Shaping a minibinder against a ParB-like protein from Actinomadura

The target is a ParB-like catalytic effector domain-containing protein from Actinomadura, or possibly one domain of it. Its site combines an exposed strand edge with neighbouring loops and helices.

Target sequence: MVAAALAAMWPTPYADASLAWEAVRLADVRSIVHVARRQRLSSAERLLGLYQAARMAPYLPLSVTDEPGSFVVPPVVEVHGEHFVLIDGVHRLMAAHRTGIRQVRLLVVSGPLPEPPGDICALPDIGLSSEHRPPGVMFRNLRENEFRRVGDAGGLEAAVRRELKRRPDESAE

Starting minibinder, 71 residues: MKIKEIKIKVFTPEVTAENIVRFIKLRLLKGGELKEKEKKGNILTLIWKKDGELYRVRVESEYPEFFKELE

Predicted complex (target, then binder):
Amino acid sequence: MVAAALAAMWPTPYADASLAWEAVRLADVRSIVHVARRQRLSSAERLLGLYQAARMAPYLPLSVTDEPGSFVVPPVVEVHGEHFVLIDGVHRLMAAHRTGIRQVRLLVVSGPLPEPPGDICALPDIGLSSEHRPPGVMFRNLRENEFRRVGDAGGLEAAVRRELKRRPDESAE
Amino acid sequence: MKIKEIKIKVFTPEVTAENIVRFIKLRLLKGGELKEKEKKGNILTLIWKKDGELYRVRVESEYPEFFKELE
Repeated sequence: MVAAALAAMWPTPYADASLAWEAVRLADVRSIVHVARRQRLSSAERLLGLYQAARMAPYLPLSVTDEPGSFVVPPVVEVHGEHFVLIDGVHRLMAAHRTGIRQVRLLVVSGPLPEPPGDICALPDIGLSSEHRPPGVMFRNLRENEFRRVGDAGGLEAAVRRELKRRPDESAE
Repeated sequence: MKIKEIKIKVFTPEVTAENIVRFIKLRLLKGGELKEKEKKGNILTLIWKKDGELYRVRVESEYPEFFKELE
């Protein structure tokens, strides 16, 4: 069910993949984004600040009605060897890293997956720009036909809701 | 007087009522004041006052852990 929702996001590399809700060390996270937008990082820092002030772990999912887009989807990563490669939430994990957080619970995609669609870098190596940048600046050696991201927020939200209805402590995790 | 309605849904056992009360105070209804709270089944109902208006915030959680630290 979760793998099917991920597969609907793009030409479907996720047909045989699985999704898990797991704590991940930020040191093991990699990004295909090499230059991120400062404004989006600032927004992610404000969101993280709200979670910290509310004494919640970073990016725990919540739904608030009467505000479109108010469902917080946890960041999503793919397993690639010893690394976790981001497909959603680069600014949110940059914010967490900059505040000294070492682990975040993430949605982890594993199983047969194509290689990352471009060169990867660690979170601290991501540059910042105040301006909107073209893909040739944001990425390195990007294979655009293999690029994948959260493009169907409704499908991903529904899949996340189904997975998280199961208590994490009641699974083999 | 009409009461404005807000619904919040919690999806994991790691979120507590105290977390949500702080979230409301710091973000949704900043500057507001909690007037009443009441648990019925899996729903925590909170009455807030902000800028002369009343808000009913209903927080749904299927997790018993959510309710253990009510003030």

Every structure and binding outcome here comes from computational prediction rather than measurement. Each mutant is built on, and compared with, the best design so far, called the incumbent. Substitutions always refer to the binder.

Q: Binder Ile8 rests on target Val64, while Phe11, in a binder loop, lies among target Pro61, Leu62, Ser63, Phe71, Arg161 and Leu164. Should I8V/F11Y go into the affinity-maturation round?

A: Yes; it is predicted to boost binding and becomes the incumbent. Val8 still meets target Val64, and Tyr11 loses Leu164 but hydrogen-bonds to Arg161. The added hydroxyl may help, though neither substitution can be credited alone.

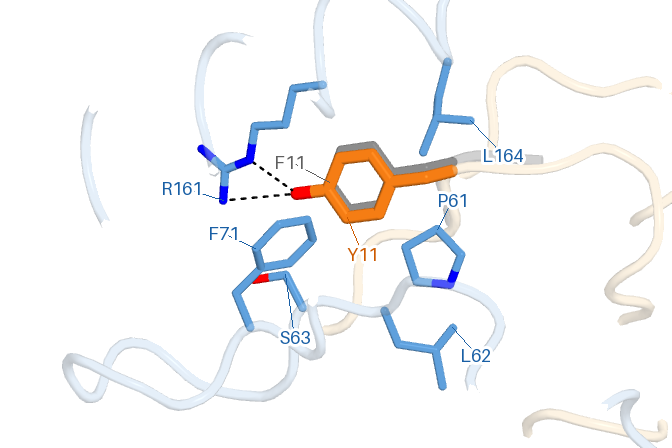
F11Y, with the old side chain gray, the new one orange, and target Pro61, Leu62, Ser63, Phe71, Arg161 and Leu164 blue. These views use one predicted model apiece and draw its polar contacts as dashes; a bond that most other predictions lack is treated as absent in the text.

Q: Binder Tyr11 hydrogen-bonds to target Arg161, and Arg22, in the binder's first helix, touches target Ala54 and the like-charged Arg55. Is Y11L/R22A harmful or helpful to the complex?

A: Very harmful, by prediction. Leu11 loses target Ser63 and the Arg161 hydrogen bond, while Ala22 reaches only Ala54. These losses may outweigh any relief of charge repulsion.

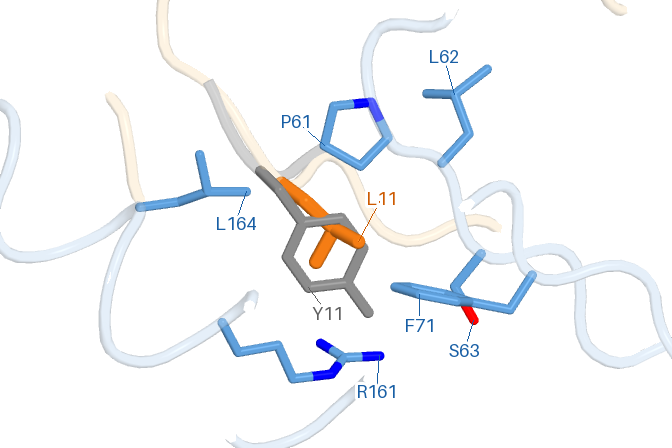
Y11L among target Pro61, Leu62, Ser63, Phe71 and Arg161.

Q: Tyr63, in another binder loop, hydrogen-bonds to the backbone of target Leu164. What's the verdict on Y63L?

A: Unfavourable, with much weaker predicted binding. Leu63 makes no lasting target contact. Shorter and lacking a hydroxyl, leucine probably removes a useful tether.

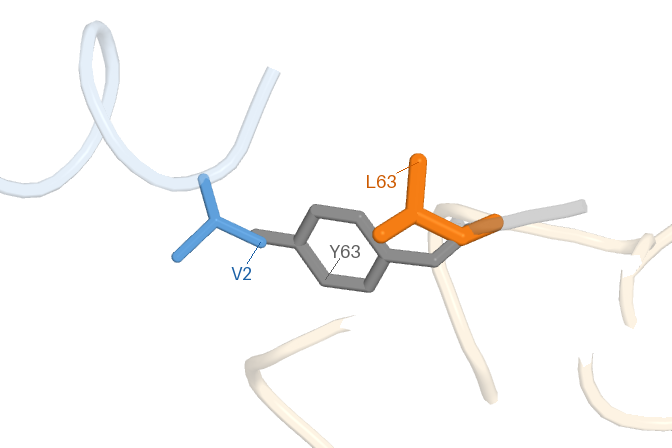
Y63L, with the old binder overlaid on the new pose and target Val2 drawn.

Q: In the binder's first strand, Lys7 pairs backbone to backbone with target Thr65, and Val8 touches target Val64. Does K7T/V8I reduce how well the binder holds on?

A: Yes, the modelled hold is reduced. Thr7 keeps the pairing and also leans on target Thr65, while Ile8 still meets Val64. Binder Phe23 loses target Tyr51, so extra bulk at position 8 might disturb nearby packing, but the two effects are not separated.

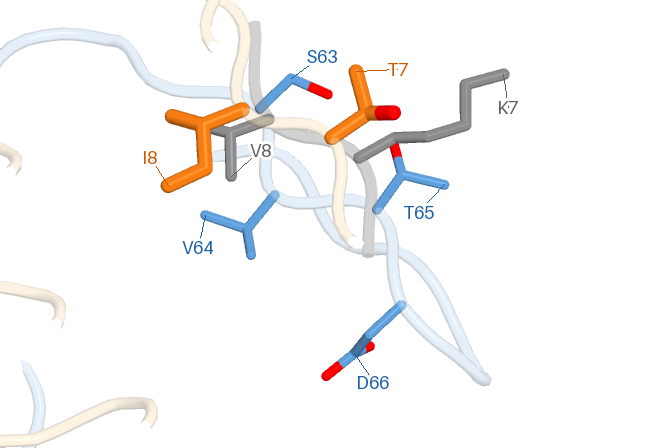
K7T/V8I beside target Ser63, Val64, Thr65 and Asp66.

Q: Asn19, in the binder's first helix, hydrogen-bonds to the backbone of target Ala54 and Arg55 and lies against Met56. What does N19E do to affinity?

A: It lowers predicted affinity sharply, and no reliable bound arrangement emerges. Asparagine's amide can donate hydrogen bonds to backbone carbonyls, whereas glutamate's carboxylate cannot, which is a plausible cause.

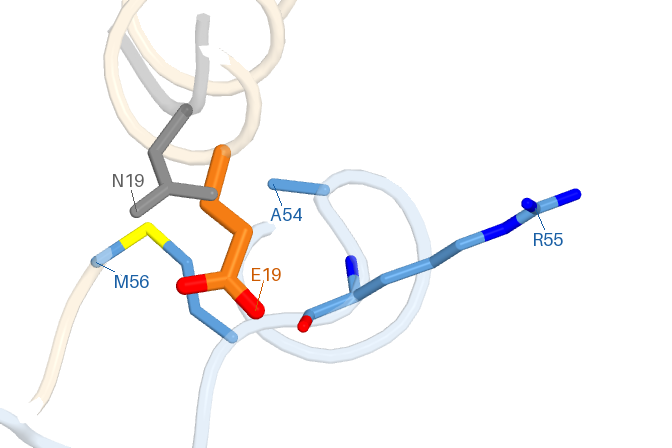
N19E with target Ala54, Arg55 and Met56.

Q: Binder Tyr11 spreads its ring across target Pro61, Leu62, Ser63, Phe71 and Arg161. Should Y11I be carried forward?

A: No; it is expected to undermine binding severely. The binder can no longer be placed with confidence. A short, branched side chain probably cannot cover the surface that the flat ring does.

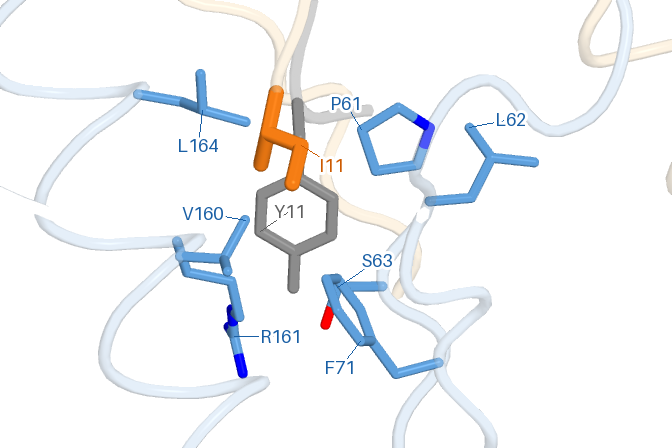
Y11I among target Pro61, Leu62, Ser63, Phe71, Val160 and Arg161.

Q: Binder Lys7 holds target Thr65 through its backbone. Does K7N harm or help the complex?

A: Neither; the prediction is roughly neutral, and Lys7 stays. Asn7 preserves the pairing and adds hydrogen bonding to target Thr65. Such bonds may do little more than replace bonds to water.

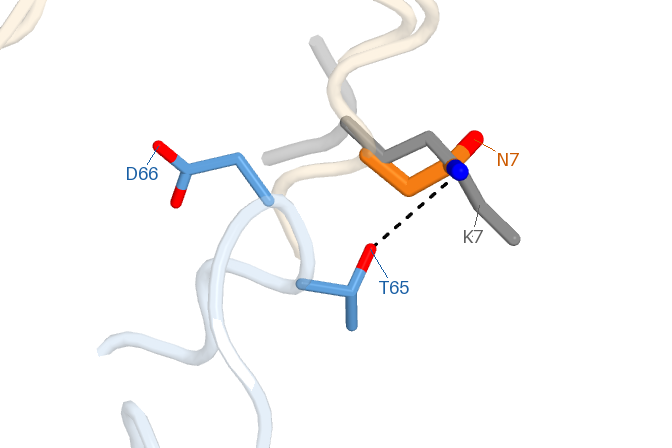
K7N beside target Thr65 and Asp66.

Q: Arg27, in the binder's first helix, leans on target Leu50. What's the verdict on R27F?

A: Unfavourable, with weaker computed binding. Phe27 still touches target Leu50, but the binder shifts: its Val8 leaves target Val64, and its Tyr11 loses packing against Phe71 and Arg161. The rigid ring seems to fit only at the expense of contacts elsewhere.

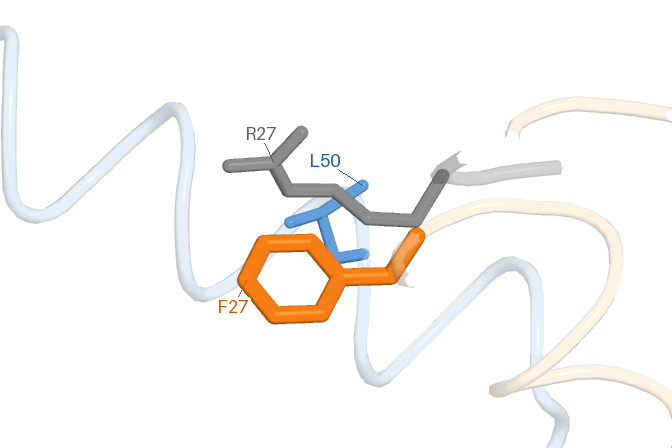
R27F next to target Leu50.

Q: On the same helix, binder Phe23 nestles among target Leu50, Tyr51, Ala54, Met56 and Leu62, while binder Leu28 grazes target Val64. Does F23S/L28F loosen the binder's hold?

A: Yes, the predicted hold is greatly reduced. Ser23 retains only target Ala54, and Phe28 finds no steady partner. Uncovering the hydrophobic patch is the likelier cause, although neither substitution is tested alone.

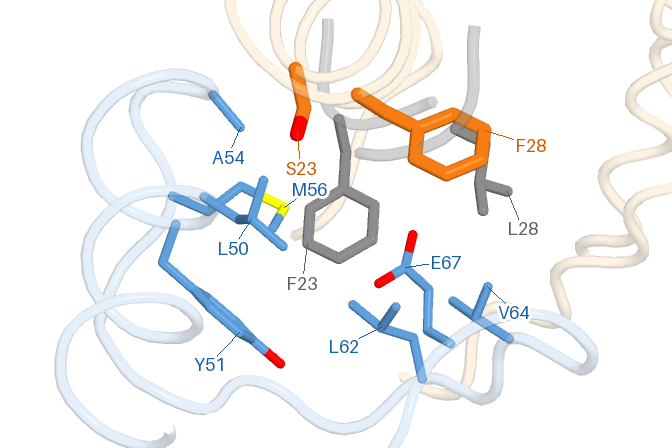
F23S/L28F with target Leu50, Tyr51, Ala54, Met56, Leu62 and Val64.

Q: Ile6, in the binder's first strand, only brushes target Val64. What does I6W do to affinity?

A: Nothing meaningful; predicted affinity holds steady, and Ile6 remains. Trp6 just reaches target Thr65, suggesting that this position is too peripheral for added bulk to pay.

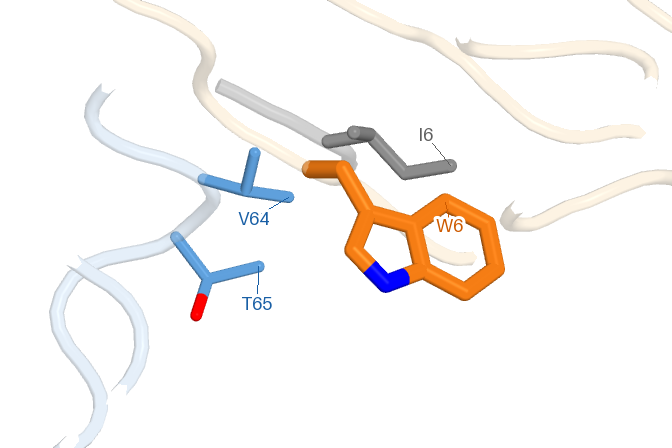
I6W near target Val64 and Thr65.

Q: Binder Lys9 pairs its strand backbone with that of target Ser63. Should K9Y go into the affinity-maturation round?

A: Optional; modelled binding seems unaffected, and the incumbent keeps Lys9. Tyr9 maintains the pairing and adds packing against target Ser63 and Arg161. As at binder position 7, the backbone appears to matter more than the side chain.

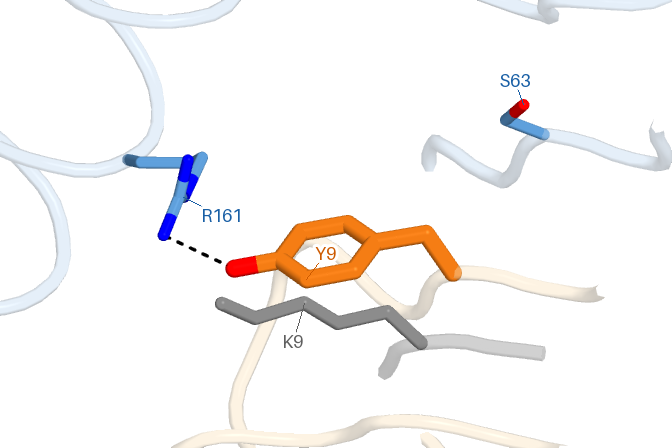
K9Y with target Ser63 and Arg161.

Q: Binder Ile6 skims target Val64, and binder Asn19 bonds to the backbone of target Ala54 and Arg55. Is I6K/N19S harmful or helpful?

A: It is predicted to be very harmful. Lys6 has no stable contact, and Ser19 touches target Met56 but loses the backbone bonds. Serine may be too short to reach them, though Lys6 could share the blame.

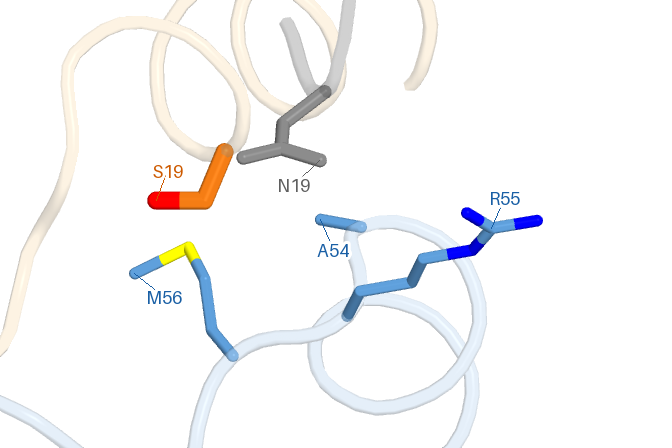
N19S with target Ala54, Arg55 and Met56.

Q: Binder Tyr11 hydrogen-bonds to target Arg161, and binder Tyr63 to the backbone of target Leu164. What's the verdict on Y11F/Y63D?

A: Unfavourable, with far weaker predicted binding. Phe11 keeps the ring packing without the hydrogen bond, and Asp63 makes no steady contact. The earlier Y63L result suggests that losing Tyr63 could suffice, but the effect of Y11F is not isolated.

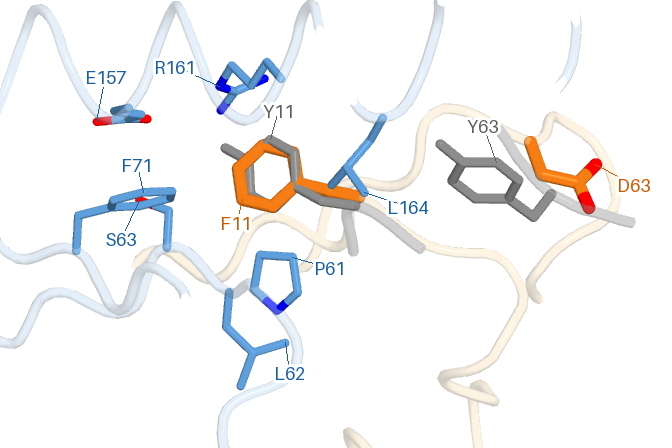
Y11F/Y63D with target Pro61, Phe71, Glu157, Arg161 and Leu164.

Q: Val15, in the loop before the binder's first helix, sits against target Met56 and Leu60. Does V15I weaken the binder's hold?

A: No, the modelled hold becomes firmer, and this mutant is the new incumbent. Ile15 also reaches target Leu62, which binder Ile20 gives up. Binder Tyr11 gains a backbone bond with target Pro61, and binder Thr12 meets target Trp21 and Leu60. The extra carbon probably fills a hydrophobic gap and settles the loop.

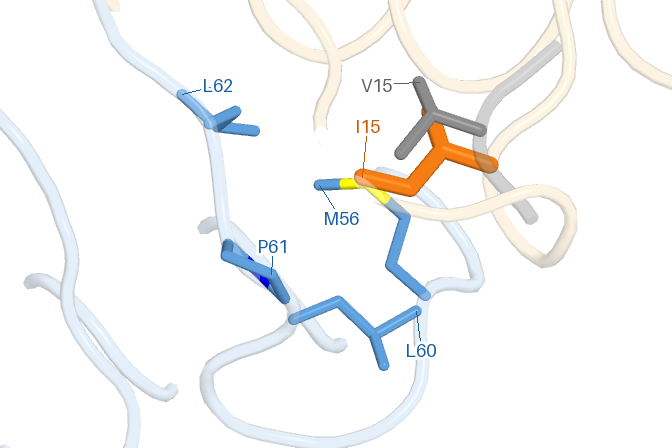
V15I among target Met56, Leu60, Pro61 and Leu62.

Q: In this incumbent, binder Leu28 lies against target Asp66. What does L28N do to affinity?

A: It raises predicted affinity, so Asn28 joins the incumbent. It hydrogen-bonds to target Asp66, and an amide is probably a better neighbour for that carboxylate than a hydrocarbon. Elsewhere, binder Tyr11 gains a hydrogen bond to target Glu157, and binder Arg27 reaches target Val64.

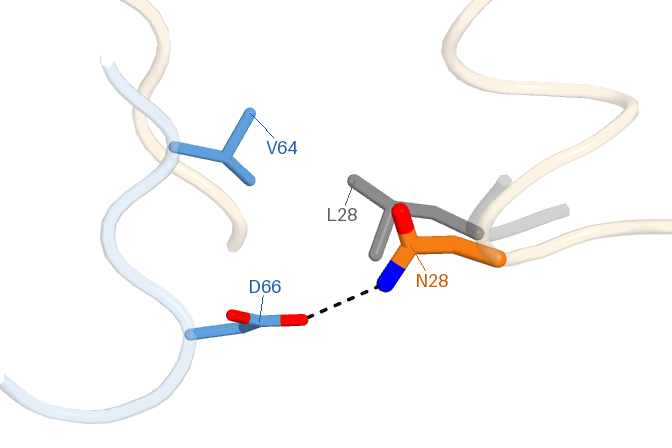
L28N beside target Val64 and Asp66.

Q: Glu14, in the binder loop, touches target Leu60 and forms a salt bridge with Arg105, while binder Asn19 bonds to the backbone of target Ala54 and Arg55. Should E14R/N19H be carried forward?

A: Optional; predicted binding is about the same, and the incumbent stands. Arg14 lies against target Trp21, Leu60 and the like-charged Arg105, and bridges to Glu173. His19 keeps target Met56 and the Arg55 backbone bond. Each may be an adequate replacement, or a gain may mask a loss.

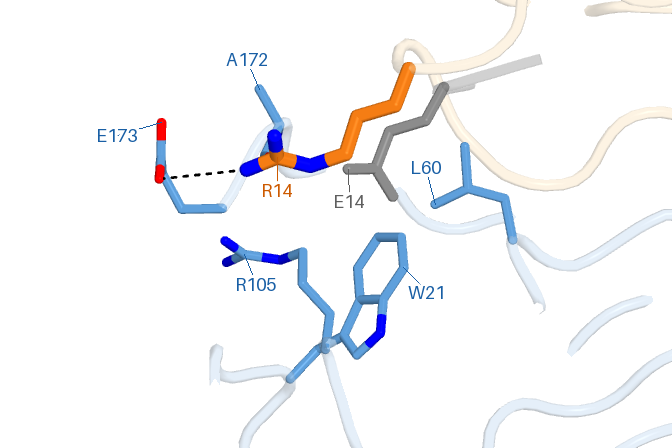
E14R with target Trp21, Leu60, Arg105 and Glu173.

The best design overall carries I8V/F11Y/V15I/L28N. It is predicted to bind far better than the start, with a confidently modelled interface.

Final sequence: MKIKEIKVKVYTPEITAENIVRFIKLRNLKGGELKEKEKKGNILTLIWKKDGELYRVRVESEYPEFFKELE

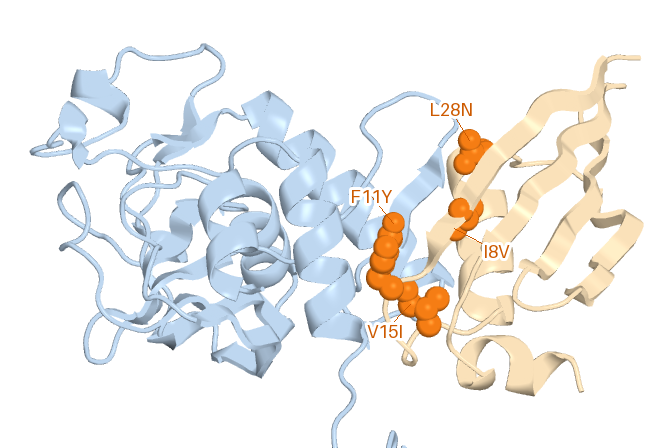
The whole final complex, with the target pale blue, the binder pale orange and the side chains that differ from the start as orange spheres.

The predictions favour a binder that pairs a strand with the target's strand edge and covers the adjoining hydrophobic surface. Binder positions 7 and 9 supply backbone bonds to target Thr65 and Ser63, with valine between them on Val64. Aromatic rings suit binder positions 11 and 23: tyrosine by target Pro61 and Phe71, and phenylalanine over target Leu50, Met56 and Leu62, though the evidence at 23 comes from a double mutant. Isoleucine at 15 extends this packing.

Around that core, the predictions favour hydrogen-bond donors: Asn28 facing target Asp66, and Asn19, or possibly histidine, reaching the target backbone at Arg55. They also favour keeping binder Arg27 and Tyr63, although the latter's bond to target Leu164 is not among the final contacts.

The substitutions to avoid, on these predictions, are aliphatic residues at binder position 11, glutamate at 19, phenylalanine at 27, leucine or probably aspartate at 63, and probably serine at 19 or 23. Larger rings at 6 and 9 bring no expected gain.